# Side-chain swaps in a minibinder against an HxlR family regulator

The starting design was a 66-residue minibinder that laid two helices against a mostly helical surface of its target, a bacterial DNA-binding transcriptional regulator of the HxlR family.

Target sequence: MGLNFRSNCAISSALDLIGDKWSLLILRDMMFFGKKTFSEFAASEEKIATNILSDRLSNLEEAGIIKKGKLPDNKKTNIYSLTPKGITFLPSLIEVILWSDRNLAEHITPENKLLADIIKKDKHSFTEMMYAKLEKEIIIK

Starting binder sequence: SLKDEIKREAKALLAAIEAKADAEPEKMFQLAKNLYALLKIMDIDDPKLFKRTERLIKYTLKKINQ

The two are predicted to dock like this:
């Protein structure tokens, strides 16, 4: 069990689970880009090292945020899926996107603003549509 | 509608990716793949948009392998 909480503070407790440089990127890739496999996560532009990626996936699974399983049509490949608990982080990840768009605009290139631009049009509808889609994709057995 | 806005933003992004595909094929390949995935997740019903994105994925992949 690698989950240790430094205090009873809500912010501190969240940081202990997802406050590293990689965990939110994994969630980004799962929620918005449909990534499910180790190799897909490893191919991200941020180039997470394989040992770090393995550790972060294990911690997210242990925390009940993701679950490991198999594709129905490919039993050799492990996939990761979001759990109901994991999906509930979607609104928080959306707020991170919007905060970065407002405060880090000069760093974020135009080709990386698609999600923020869509979300700003109607945050509520986007969040509800994404939540519904992610809930339908909770199919790991 | 939100889906109409997604289509509009996707076309703008595709134009930007196409303009940079020869100079930055690896980065544009990843962006095109991410766009394709997002369009699928959002249930966008626009076959021309999917075909354009798919062609761009294939084009950038060929550039990477050259």
């Amino acid at each position: 069990m690698g989950l240790n909480f430094r205090s009873n503070c809500a912010i501190s407790s969240a940081l202990d689970l997802i406050g590293d440089k990689w965990s939110l990127l994994i969630l980004r890739d799962m929620m918005f880009f449909g990534k499910k496999t180790f190799s897909e996560f490893a191919a991200s532009e941020e180039k997470i090292a394989t040992n770090i990626l393995s550790d972060r996936l294990s911690n997210l699974e242990e925390a009940g945020i993701i679950k490991k399983g198999k594709l129905p049509d490919n039993k050799k490949t492990n996939i990761y899926s979001l759990t109901p608990k994991g999906i509930t982080f979607l609104p928080s990840l959306i707020e991170v996107i919007l905060w970065s768009d407002r405060n880090l605009a000069e760093h974020i290139t135009p080709e990386n603003k698609l999600l923020a631009d869509i979300i700003k049009k109607d945050k509520h509808s986007f969040t509800e549509m994404m939540y519904a889609k992610l809930e339908k994709e909770i199919i790991i057995k | 509608s939100l889906k109409d806005e997604i289509k509009r933003e996707a076309k703008a992004l595709l134009a930007a990716i196409e303009a940079k595909a020869d100079a930055e094929p690896e980065k544009m390949f990843q962006l095109a793949k991410n766009l394709y995935a997002l369009l699928k997740i959002m249930d966008i019903d626009d076959p021309k948009l999917f075909k354009r994105t798919e062609r761009l994925i294939k084009y950038t992949l060929k550039k990477i392998n050259q």

On the binder's second helix, N34, A37, L38, I41 and M42 covered a hydrophobic patch formed by target F32, F33, L114, L115, F126, M129 and M130. The first helix ran alongside, placing I6 against target I118 and other side chains near the target's charged E111, D117 and K121.

All structures and effects on binding described here were computed, and none was measured. Each variant made one swap in the working design, meaning the best design up to that point, and was compared with it.

## Q30->H

Predicted affinity rose with Q30->H in the binder's second helix. The glutamine had only grazed target K35 and A43, whereas the histidine rested against E45 in a target loop. Binder E26 also gained a salt bridge to target K47, so the benefit may have come from a closer fit along that loop. The swap was carried forward.

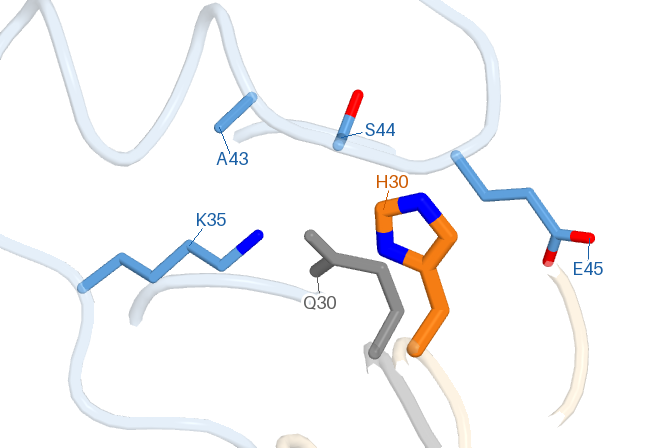
Q30->H, with the old side chain in gray, the new one in orange, and target K35, A43, S44 and E45 in blue. These views use one predicted model apiece and draw its polar contacts as dashes; some don't hold up in repeat predictions, and the text doesn't count them.

## L38->Y

The second-helix swap L38->Y left predicted affinity about level. Tyrosine kept leucine's contacts with target L114 and L115 and also reached F32, F33 and I118. However, binder I41 lost touch with target K133, and binder M42 with target F126, which may have cancelled what the ring added. The working design kept L38.

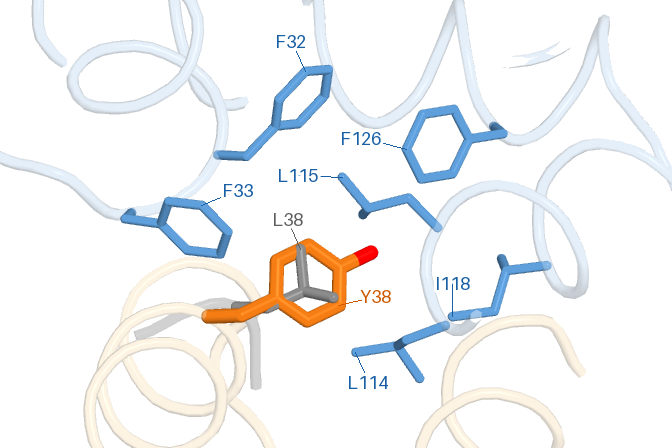
L38->Y among target F32, F33, L114, L115 and I118.

## N34->V

With N34->V, predicted affinity fell sharply. The asparagine had sat on the second helix against target F33, and the valine variant could not be placed on the target with confidence. There were therefore no reliable new contacts to explain the loss, although valine lacks the polar amide and branches close to the backbone. N34 stayed.

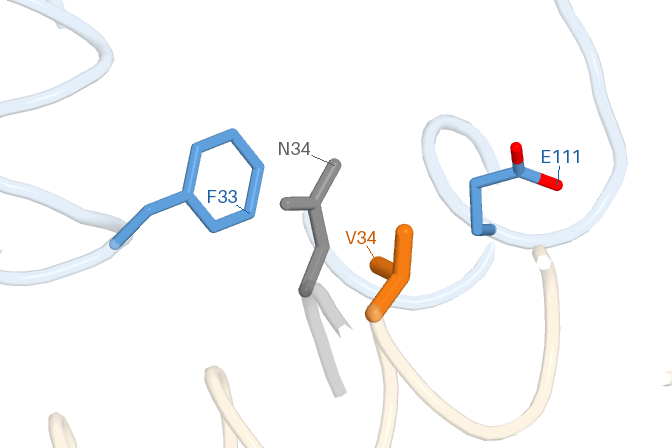
N34->V shown with target F33 and E111.

## E9->R

Reversing a charge on the first helix, E9->R, raised predicted affinity. The glutamate had touched target I118 while holding its negative charge close to target D117. Arginine formed a salt bridge with D117 and lay against target L114. Turning a repulsion into an attraction was the likely source of the gain, and R9 entered the working design.

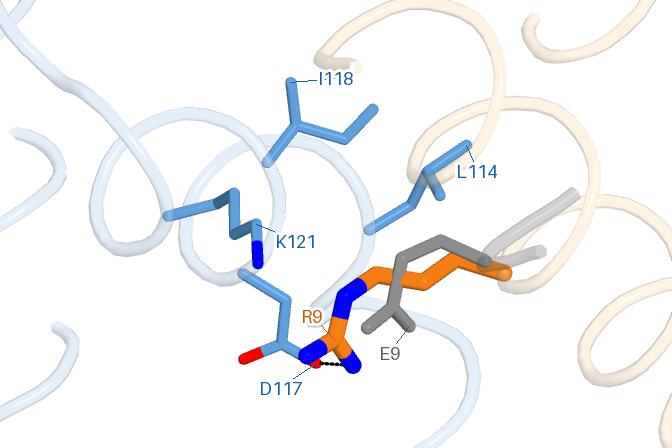
E9->R beside target L114, D117, I118 and K121.

## R9->K

R9->K made little difference to predicted affinity. Lysine reproduced both the salt bridge to target D117 and the contact with target L114, while binder I41 regained its contact with target K133. This suggested that a positive charge on a long side chain mattered more than arginine's particular shape. R9 was retained.

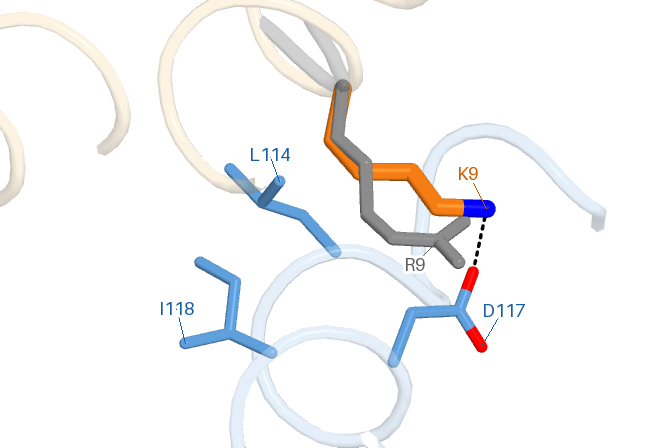
R9->K near target L114, D117 and I118.

## A37->T

Predicted affinity fell steeply with A37->T on the second helix. Both side chains touched target F33, so that contact alone did not explain the result. Threonine's branched, polar side chain may have fitted poorly against the ring, and binder R8 also came close to the similarly charged target K121. The alanine was kept.

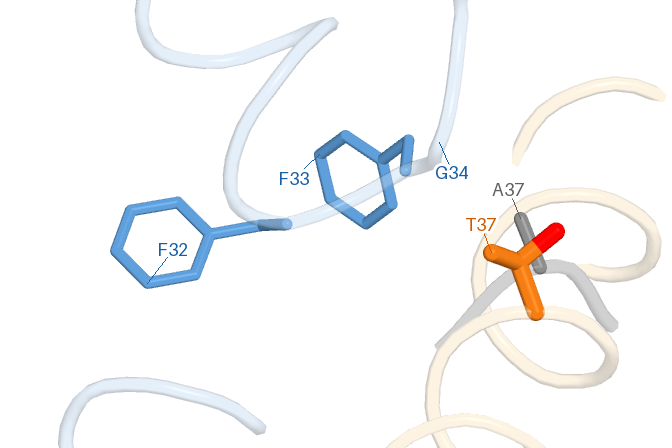
A37->T next to target F32, F33 and G34.

## A16->L

After A16->L on the first helix, predicted affinity was essentially unchanged. Alanine had made no consistent contact with the target, while leucine reached target P110 and E111. Extra nonpolar surface against this partly charged region apparently offered little, and the swap was not carried forward.

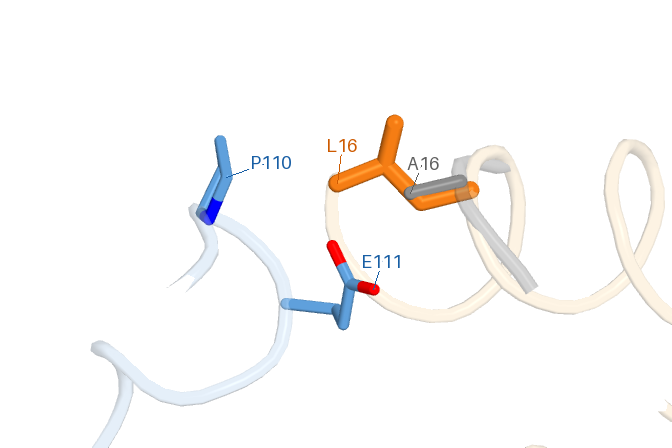
A16->L alongside target P110 and E111.

## K20->A

Shortening a first-helix side chain with K20->A raised predicted affinity. The lysine's salt bridge to target E111 disappeared, and alanine made no lasting contact of its own. Instead, binder N34 gained a hydrogen bond to E111, binder L13 met target P110, and binder L31 met target T109. These gains may have outweighed the loss of the bridge and of contacts made by binder L2 and E5. A20 joined the working design.

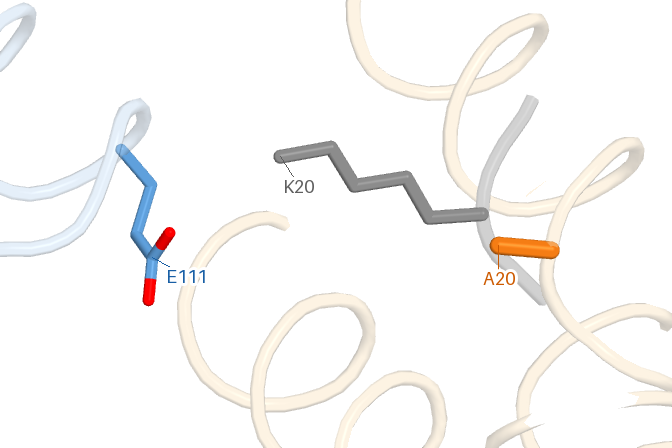
K20->A shown with target E111.

## L2->Y

Predicted affinity held steady with L2->Y, at the start of the first helix. Leucine by now rested on target K121, and tyrosine kept that contact while adding target I118. The position seemed to have room for a ring without benefiting from one, so L2 remained.

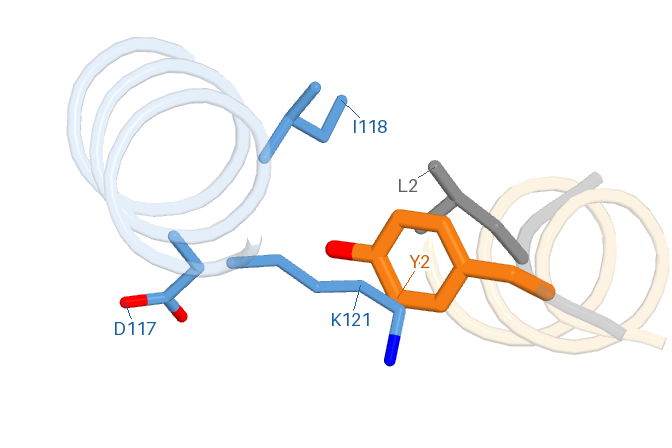
L2->Y near target D117, I118 and K121.

## L38->V

L38->V caused a large fall in predicted affinity. Leucine had spanned target L114, L115 and I118, but valine touched F33 and L114, and the hydrogen bond from binder N34 to target E111 was lost. Since the larger tyrosine had been tolerated earlier, valine was probably too short to fill this part of the hydrophobic patch. Leucine was retained.

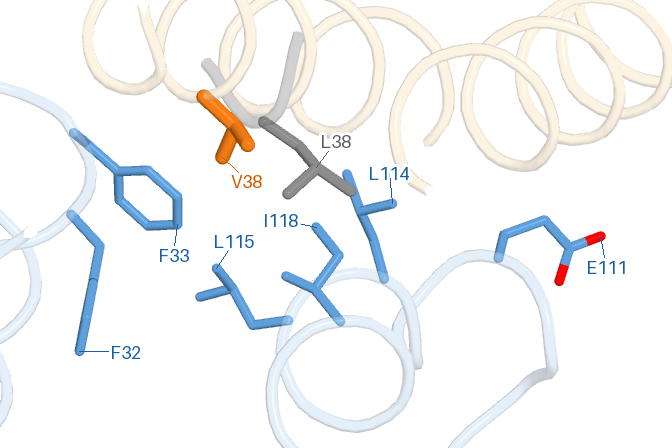
L38->V among target F33, L114, L115 and I118.

## L13->Y

The first-helix variant L13->Y had much lower predicted affinity. Tyrosine kept leucine's contacts with target P110 and E111 and added hydrogen bonds to target D117 and the backbone of K113 and L114. But the binder shifted, separating its R9 from target L114 and breaking the hydrogen bond between its N34 and target E111. Accommodating the ring apparently cost more than the new bonds returned, and L13 stayed.

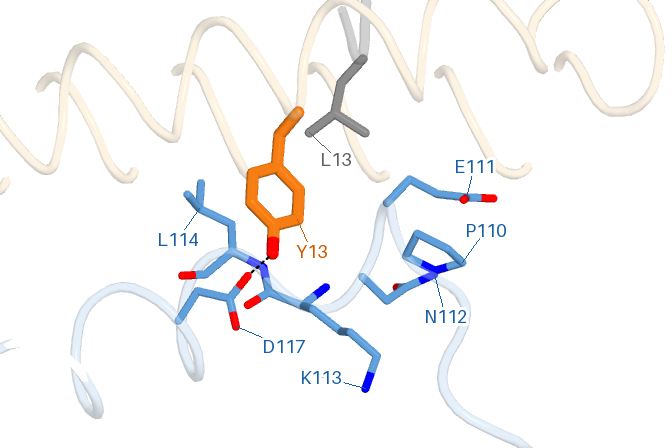
L13->Y with target P110, E111, K113, L114 and D117.

## L2->R

Predicted affinity fell with L2->R. Arginine gave up leucine's contact with target K121 and formed a hydrogen bond to the backbone of target I118. Leucine and tyrosine had both lain against K121, so an uncharged side chain may have been a better neighbor for that lysine. The swap was set aside.

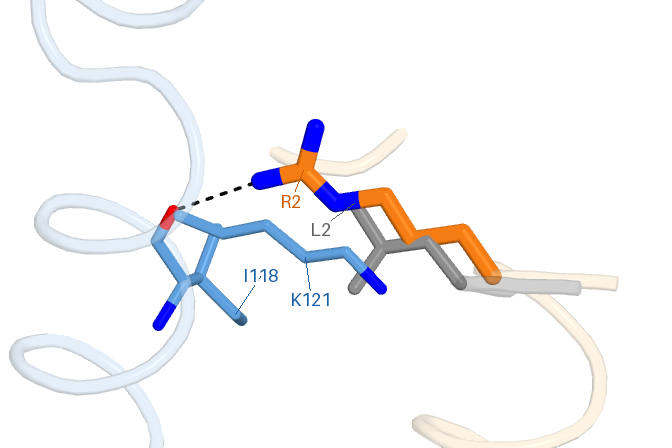
L2->R beside target I118 and K121.

## R9->L

Removing a charge through R9->L lowered predicted affinity considerably. Leucine touched target D117 and I118 but could not replace arginine's salt bridge, and it did not keep the contact with target L114. Leaving the aspartate beside a nonpolar group, without its charged partner, probably accounted for much of the loss. The working design kept R9.

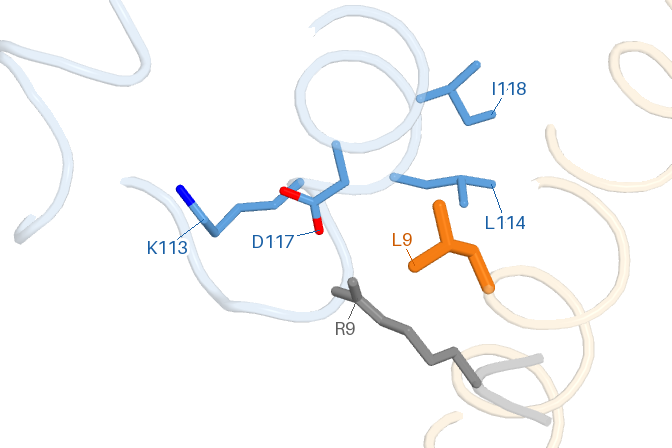
R9->L near target K113, L114, D117 and I118.

## R9->E

When R9->E restored the starting residue, predicted affinity fell sharply. Glutamate still touched target L114, but the salt bridge to target D117 gave way to two neighboring negative charges. The direction agreed with the earlier, opposite swap and again pointed to charge as the deciding property. Arginine stayed in place.

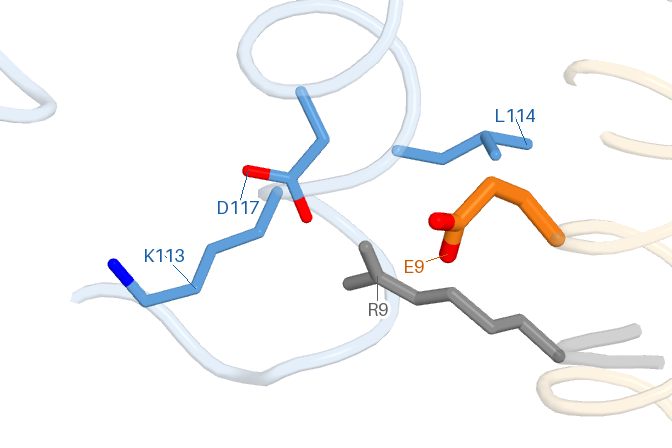
R9->E with target K113, L114 and D117.

## I6->L

The conservative first-helix swap I6->L brought a steep fall in predicted affinity. Leucine kept isoleucine's contact with target I118 and added L114, so the local contacts gave no clear reason. Farther away, binder L13 and L31 parted from target P110 and T109, and binder N34 lost its hydrogen bond. The different branching may have altered how the helices were seated. I6 was kept.

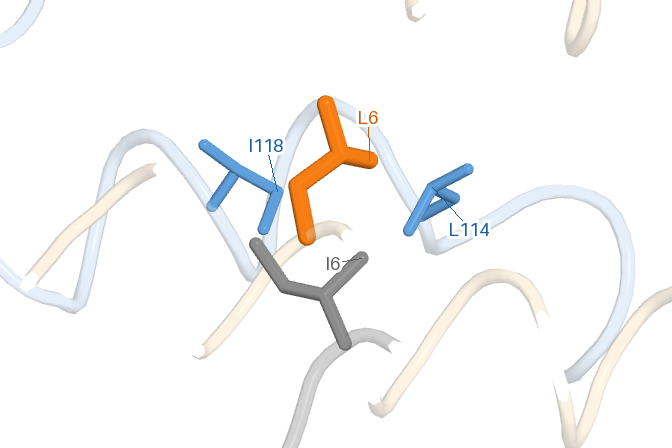
I6->L against target L114 and I118.

## I41->E

Predicted affinity fell a long way with I41->E on the second helix. Isoleucine had nestled against target F32 and M130, with a hydrogen bond from its backbone to target K133. Glutamate touched F32 and K133 but lost M130 and came close to target E137. Lost hydrophobic contact and repulsion between the acids probably both contributed, and the variant was dropped.

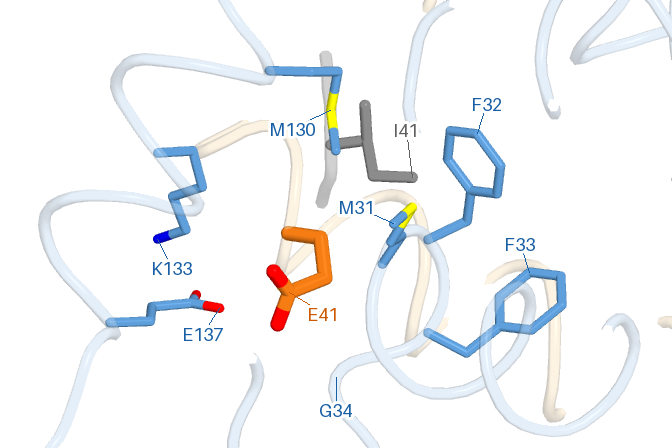
I41->E among target F32, M130, K133 and E137.

## I41->A

I41->A lowered predicted affinity by a wide margin. Alanine only brushed target F32 and K133, the binder moved on the target, and the salt bridge from binder E26 to target K47 was lost. Because this swap introduced no charge, it suggested that isoleucine's nonpolar bulk was itself needed as an anchor. I41 remained.

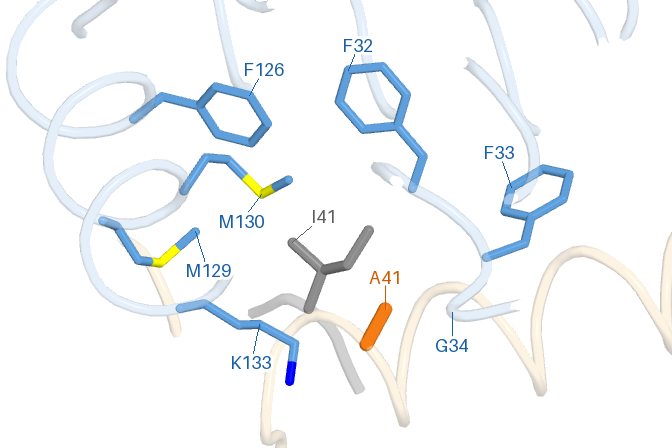
I41->A with target F32, F126, M130 and K133.

## R9->Y

With R9->Y, predicted affinity fell substantially. Tyrosine lay against target L114, D117 and K121, but the salt bridge to D117 was gone. As with leucine, surface contact seemed unable to stand in for the positive charge that arginine and lysine supplied. The swap was not adopted.

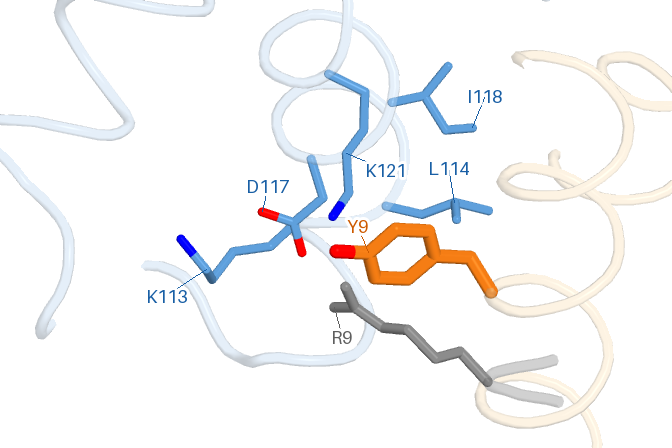
R9->Y beside target L114, D117 and K121.

## L31->R

Predicted affinity rose sharply with L31->R on the second helix. Leucine had touched target T109 and E111, whereas arginine lay along P110 and E111 and formed a salt bridge with the glutamate. Binder L35 also reached E111, while binder N34 lost its contact and hydrogen bond there. Arginine probably helped by giving E111 a charged partner again, from a more suitable position than binder K20 had occupied. The swap was kept.

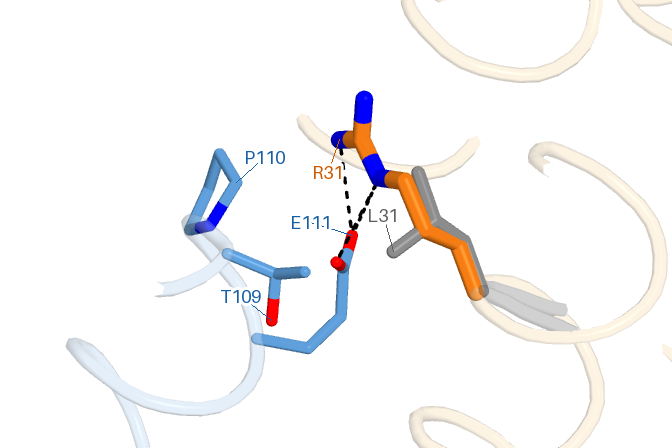
L31->R next to target T109, P110 and E111.

## E9->R, K20->A, Q30->H and L31->R together

The best design overall carried these four swaps. Its predicted affinity was far above that of the starting design, and its interface was modelled with confidence.

Final binder sequence: SLKDEIKRRAKALLAAIEAAADAEPEKMFHRAKNLYALLKIMDIDDPKLFKRTERLIKYTLKKINQ

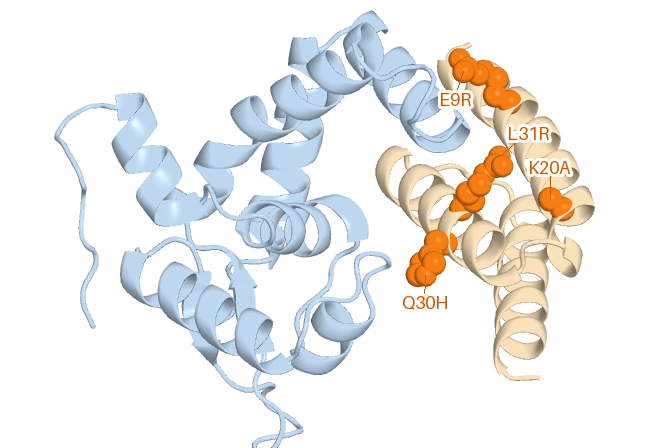
The whole final complex, with the target in pale blue, the binder in pale orange, and the side chains changed by E9->R, K20->A, Q30->H and L31->R as orange spheres.

## What the predictions favored against this target

The predictions favored a closely fitted hydrophobic center. Binder I41 supplied nonpolar bulk against target F32, F126 and M130, with the untested M42 beside it. Binder position 38 needed enough reach for target L114, L115 and I118, which leucine or tyrosine provided. Binder I6 on target I118, and binder N34 and A37 on target F33, were each strongly preferred to the one alternative tried.

Around that center, the predictions favored positive side chains facing two of the target's acids: arginine or lysine at binder position 9 for D117, and arginine at position 31 for E111. Placement mattered, since alanine did better at binder position 20 than a lysine that also paired with E111. Histidine at binder position 30 suited the target loop around E45.

The changes to avoid in the binder were an acidic or uncharged residue at position 9, a shorter side chain at 38, a small or acidic one at 41, beta-branched residues at 34 and 37, leucine at 6, arginine at 2 and tyrosine at 13. Tyrosine at 2 and leucine at 16 touched more of the target without raising predicted affinity, so matching shape and charge was a better guide than enlarging the contact.